# Minibinder design against a TetR/AcrR family regulator

The target was a TetR/AcrR family transcriptional regulator from Pseudonocardiaceae.

Target sequence: MASRTYGDRTLSPNQEFRRAEITEATCRLLRTRGVAACTVRTIADEAGVSKGVIHYYFADVHELVELGFAQLAATYYAHIGGQAASIADPVQALWHAIVSYVAPWDAHSSMALLWCEYYVASLRAGRLGGVVAMQQAMQDLFAAVLARVSPDVVRHAGALTRHVTGTVLTQTQMPVDVPELVSEISRLTGVPAPVSVDAGCDDPHCAFHGPGPRRSRSLP

Starting binder sequence: MTYSELLRLFEKALRNGDFIEAFFYAVALAIMKITGAEDDEEAQKKVEKKVRKLKKAFSDDDDD

Folding the sequences together gives this model.
């Protein structure tokens, strides 16, 4: 198949590199300033190109937001997969994945919050295929983590995914209380609540949890 | 497709800016790591099937 393009254009290697640079600039804006900050103008400025160059490579801003979000999500899932695999106790791995998913990276974003922003942008664009696929991928991830606990609880992957999505949507108004979240999901899934939750990443250089949010979660 | 081949495809997709492809490979790699399917050919085929379904949903629904 031809390289990813809008319309029928096939890109040269130099053009593919330039297109990737623009998408990477979009990813930086998403991470630092969120979806609302992503316009043709701001992306062009971040990438160091003209708006005309953006229009040459991309049909619209939604395509760029989708590619940038996909890059962030790809690196996030690689990270979560590694952390989950490194946690020997399947119950602890599940609870770590849940808490990590809802935790913000910084004041502007978390993976779950960016997903919600991407969903709204996709709804406005009338193009929900990416949302459907990425929602199913998140459910498949939780199903894999649940399967380590027991095949019997895998059927709860959909309900778990809906619960954590709702938690993200309301967390600015209803700050996450980790013990309460654990209790609710334990009842929902039948998975035992742990004695303690290994809630965090202590790495001050972690790309996904930042130096502040876990220790200084400011949502009193 | 083996875990090593999938990792190579993931890294290539990232280099080329194929970030939607990279996302699907990242999901597959994560699931294989979580479930311990890195050396289990039958489990690898199940993960590949999931990824193909995700890609199809993405492409077909996005065009409308």
């Amino acid at each position: 198949m031809a390289s990813r393009t809008y319309g029928d254009r096939t890109l040269s290697p130099n053009q593919e590199f330039r297109r990737a640079e623009i998408t990477e600039a979009t990813c930086r804006l998403l991470r630092t300033r969120g979806v609302a900050a992503c316009t043709v103008r701001t992306i062009a400025d971040e990438a160091g190109v003209s708006k005309g160059v953006i229009h040459y490579y991309f049909a619209d801003v939604h395509e760029l937001v989708e590619l940038g979000f996909a890059q962030l999500a790809a690196t996030y899932y690689a990270h979560i997969g590694g952390q989950a695999a490194s946690i020997a106790d399947p119950v602890q791995a599940l609870w770590h994945a849940i808490v990590s998913y809802v935790a913000p990276w910084d004041a502007h974003s978390s993976m779950a919050l960016l997903w919600c922003e991407y969903y709204v942008a996709s709804l406005r664009a009338g193009r929900l295929g990416g949302v459907v696929a990425m929602q199913q991928a998140m459910q498949d991830l939780f199903a894999a983590v649940l399967a380590r606990v027991s095949p019997d609880v895998v059927r709860h992957a959909g309900a778990l995914t809906r619960h954590v999505t709702g938690t993200v949507l309301t967390q600015t108004q209803m700050p996450v209380d980790v013990p309460e979240l654990v209790s609710e999901i334990s009842r929902l899934t039948g998975v035992p609540a742990p004695v303690s939750v290994d809630a965090g990443c202590d790495d001050p250089h972690c790309a996904f949890h930042g130096p502040g949010p876990r220790r200084s979660r400011s949502l009193p | 497709m083996t875990y090593s081949e999938l990792l190579r495809l993931f890294e290539k997709a990232l280099r080329n800016g194929d970030f939607i492809e990279a996302f699907f490979y990242a999901v597959a790699l994560a699931i294989m790591k979580i479930t311990g399917a890195e050396d289990d050919e039958e489990a690898q085929k199940k993960v590949e099937k999931k990824v193909r379904k995700l890609k199809k949903a993405f492409s077909d629904d996005d065009d409308d």

All structures were computed, and each effect on binding was predicted from the modelled interface rather than measured.

## The margins of the interface

After F24->Y in helix 2, the binder was predicted to hold the target more loosely than the starting design, which remained the incumbent. Neither ring had a steady target partner, and binder K50 gained contact with target D140, so the contacts did not explain the loss.

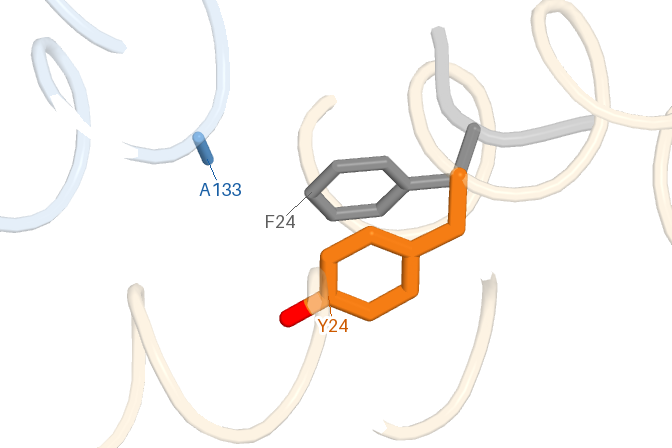
F24->Y near target A133, with the old side chain gray, the new one orange and the target blue. The close-ups each come from a single predicted structure, whose polar contacts are dashed; only those that persist from model to model count as bonds in the text.

The F58->Y candidate's computed affinity seemed about the same as the incumbent's. This helix 3 ring exchanged target E66 for G129 while staying against G130 and A133. Either aromatic side chain could apparently cover these small residues, and the change was not kept.

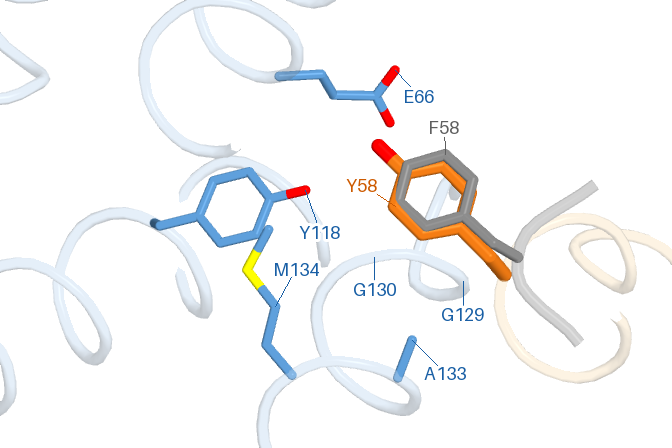
F58->Y with target E66, G129, G130 and A133.

The N16->S candidate probably bound about as well as the incumbent, by prediction, and was set aside. In helix 1, asparagine had grazed target A20, and serine only brushed R19. New hydrogen bonds elsewhere, from the binder's G17 backbone to target R19 and from binder D61 to the backbone of target L128 and G129, brought no evident benefit.

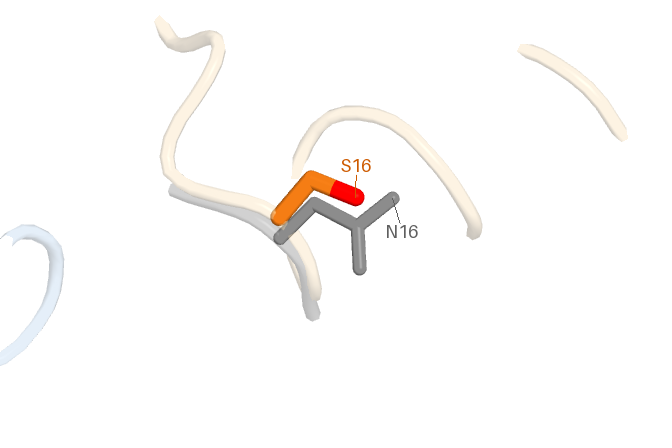
N16->S, with no target residue near enough to draw.

## The nonpolar face of helix 2

After I34->T, the binder was expected to hold on far more loosely than the incumbent. Isoleucine had spanned target G81 and A84 on one side and A144, V145 and R148 on the other, while threonine reached only the latter group. A shorter, more polar side chain was probably unable to bridge this largely nonpolar patch.

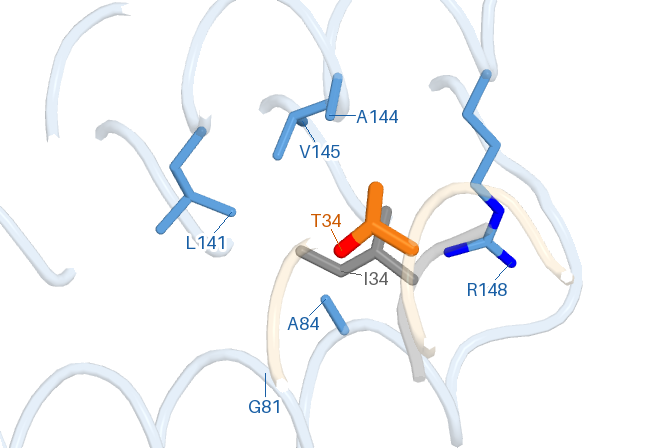
I34->T among target G81, A84, A144, V145 and R148.

The A26->W candidate's modelled affinity appeared far lower than the incumbent's. Alanine had rested on target A74, whereas tryptophan met Y77, A78 and L141. Meanwhile binder F19, I34 and L54 lost touch with target A70, A84 and A133, respectively. Such scattered losses suggested that the bulky ring wedged the surfaces apart.

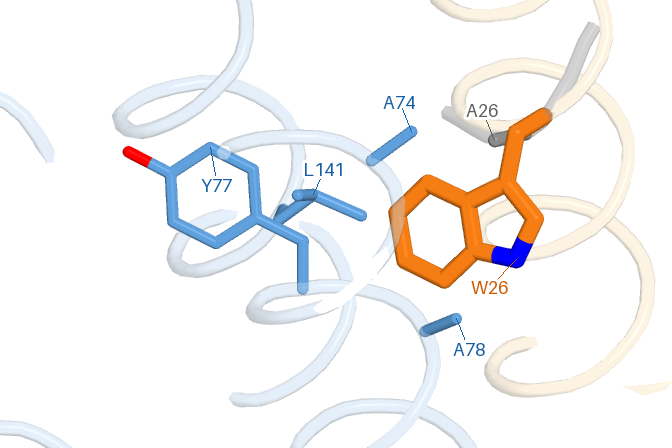
A26->W with target A74, Y77, A78 and L141.

## The helix 1 edge

The N16->V candidate was predicted to bind about as well as the incumbent and was not adopted. Valine settled against target E16, replacing asparagine's faint contact with A20. With serine also neutral, this position seemed to contribute little.

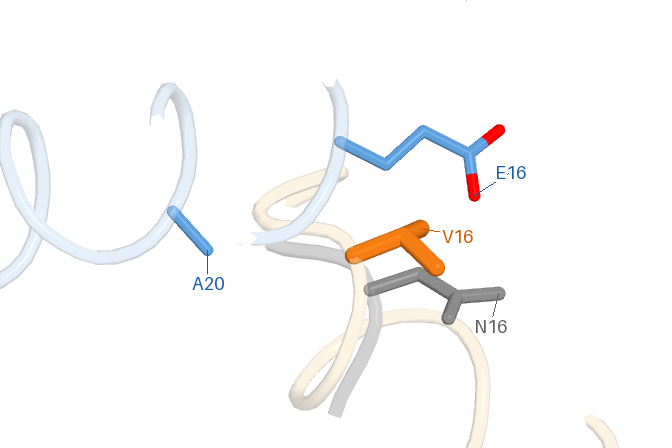
N16->V beside target E16 and A20.

## Helices 2 and 3 around target D140

After I31->A, the binder's computed hold was far looser than the incumbent's. The helix 2 isoleucine had lain against target D140 and A144. The alanine candidate could not be placed reliably on the target, so its contacts were unknown, but the missing nonpolar bulk had plausibly been an anchor.

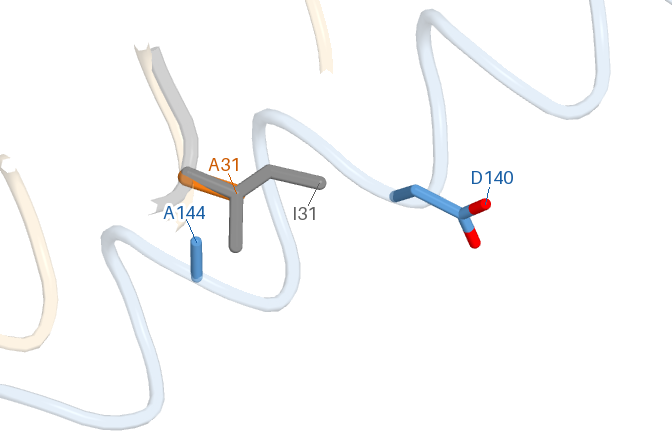
I31->A with target D140 and A144.

The K53->R candidate's predicted affinity was higher than the incumbent's, and it became the new incumbent. Neither lysine nor arginine made steady target contact from this helix 3 position. Arginine keeps the positive charge and offers more hydrogen bond donors, but the contacts left the gain unexplained.

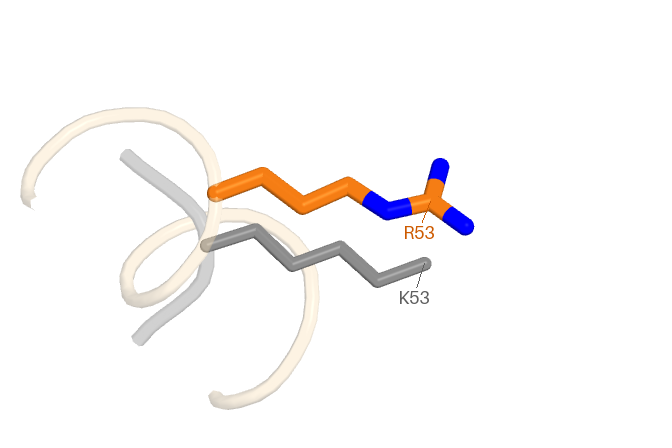
K53->R, with no target residue within drawing range.

## The center of helix 2

The A26->V candidate, built on the R53 incumbent, probably bound worse, according to the prediction. Valine kept alanine's contact with target A74 and added A78. Alongside tryptophan's larger penalty, this suggested a tight space in which extra volume cost more than extra contact returned.

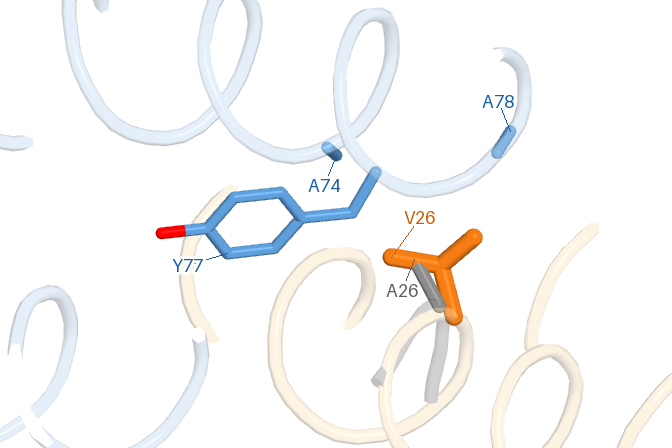
A26->V facing target A74, Y77 and A78.

After F23->Y, the binder was predicted to grip far more loosely than the incumbent. Phenylalanine had nestled among target A73, A74, Y77, M134 and A137. Tyrosine lost A74 and formed a hydrogen bond to the M134 backbone, while binder F19 lost target E24 and C27. The new bond probably could not repay the cost of fitting a hydroxyl into a snug, nonpolar pocket.

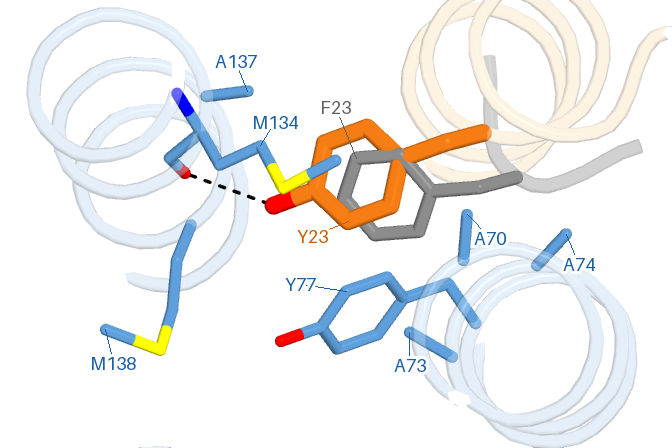
F23->Y among target A73, A74, Y77, M134 and A137.

The I20->S candidate's computed affinity fell far below the incumbent's. Isoleucine had leaned on target L67, and with serine no dependable binding arrangement emerged. A small polar group was presumably a poor substitute for that hydrophobic contact.

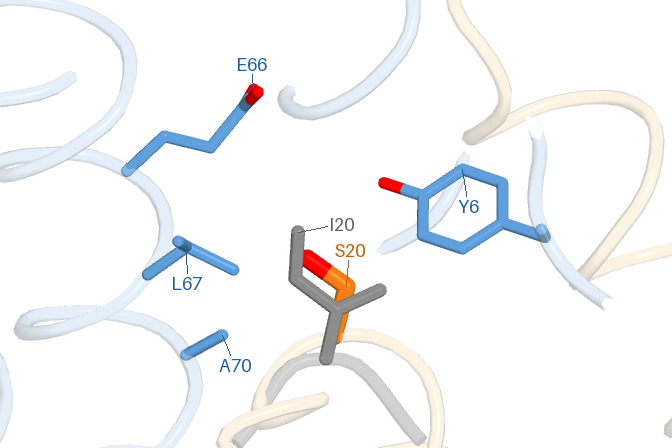
I20->S with target Y6, E66, L67 and A70.

The V27->M candidate was expected to bind worse than the incumbent. Methionine touched target Y77 and A137 just as valine had, and binder F24 and K50 gained target A133 and D140, respectively. The contacts offered no clear cause, although a longer, more flexible chain may have fitted less comfortably.

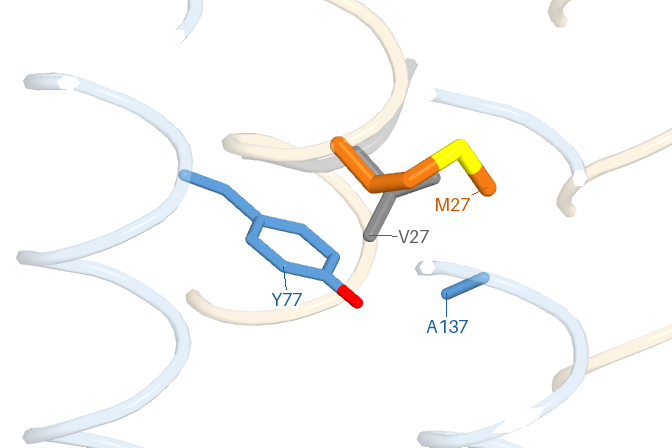
V27->M with target Y77 and A137.

## The flanking helices 1 and 3

After F10->D in helix 1, the modelled binder held on far more loosely than the incumbent. Phenylalanine had only skimmed target A74 and A78. Aspartate had no stable partner, and binder K33 lost target A85. So large a penalty for so light a contact suggested that the ring supported the binder's own fold, or that a charge was unwelcome there.

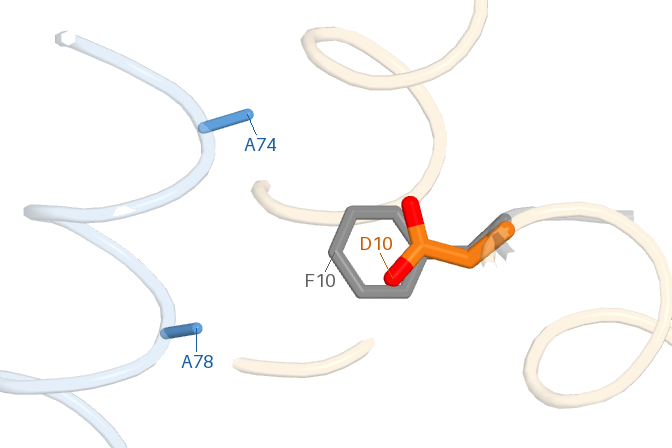
F10->D near target A74 and A78.

The L54->W candidate's predicted affinity exceeded the incumbent's, and the change was carried forward alongside R53. Leucine in helix 3 had touched target A133, Q136 and A137. Tryptophan gave up A133 but reached D140, both lying against it and hydrogen bonding to it. An indole offers a broad surface and an NH donor, which likely suited this partly polar patch.

Contacts also shifted elsewhere. Binder I20, F23 and F24 gained target E66, M138 and A133, respectively, while binder F19 lost target E24 and C27 and binder I34 lost target G81.

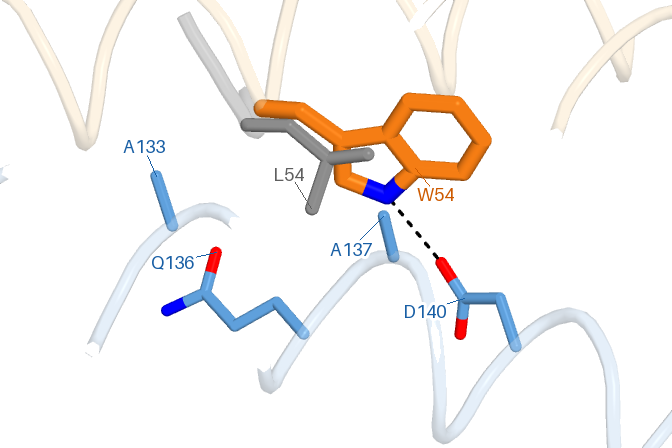
L54->W with target A133, Q136, A137 and D140.

The F58->L candidate probably bound worse than the R53/W54 incumbent, as modelled. Phenylalanine had covered target E66 and G130, but leucine scarcely reached G129 and G130, and binder F24 lost target A137. Since tyrosine had been tolerated, a flat ring seemed the better match for the backbone exposed at these glycines.

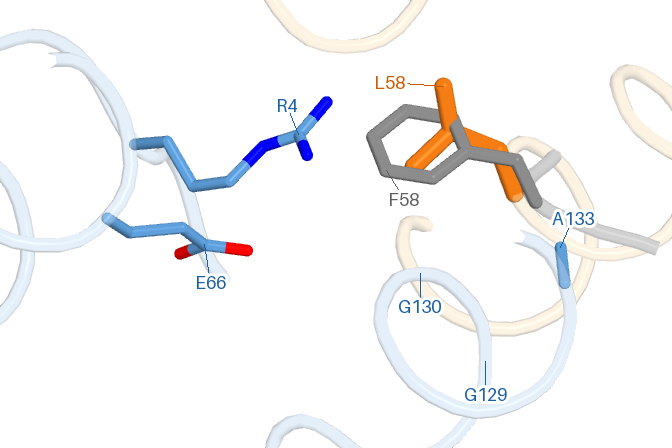
F58->L near target E66, G129, G130 and A133.

## Helix 2 beside target A84 and A144

After I34->L, the binder was predicted to hold on about as tightly as the incumbent, so isoleucine stayed. Leucine preserved the contacts with target A84, A144, V145 and R148 and added A85. In light of the threonine result, size and hydrophobicity appeared to matter more here than branching.

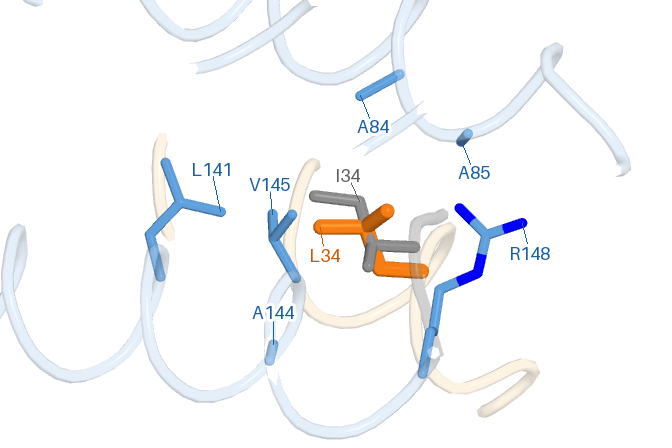
I34->L among target A84, A85, A144, V145 and R148.

## The whole interface

The best design carried K53->R/L54->W and was predicted to bind far better than the start, with a confidently modelled interface. In this complex, binder R53 formed a salt bridge with target D140, a contact not seen when the arginine was introduced.

Final binder sequence: MTYSELLRLFEKALRNGDFIEAFFYAVALAIMKITGAEDDEEAQKKVEKKVRRWKKAFSDDDDD

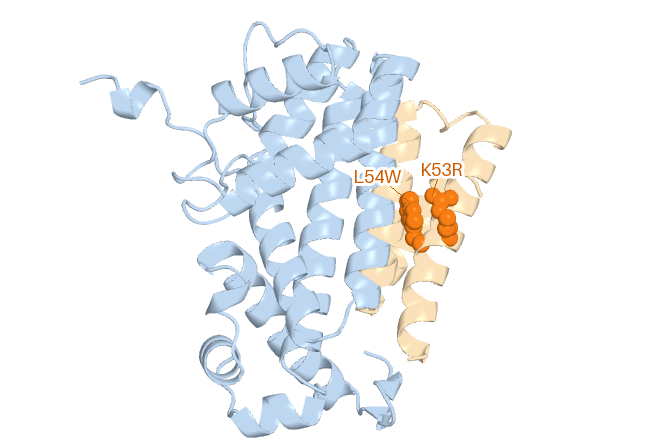
The final complex, with the target pale blue, the binder pale orange and the side chains changed by K53->R/L54->W as orange spheres.

The predictions favored a nonpolar helix 2 as the core of the binder's interface: substantial aliphatic side chains at 20, 31 and 34, phenylalanine at 23, and compact residues at 26 and 27. On helix 3 they favored arginine at 53 and tryptophan at 54, both facing target D140, and an aromatic ring at 58. Phenylalanine was also preferred at binder positions 10 and 24, for less clear reasons, while 16 accepted both substitutes tried.

The binder changes to avoid, by these predictions, were smaller or more polar residues at the aliphatic anchors, extra bulk at 26 or 27, a ring hydroxyl at 23 or 24, aspartate at 10 and loss of the ring at 58.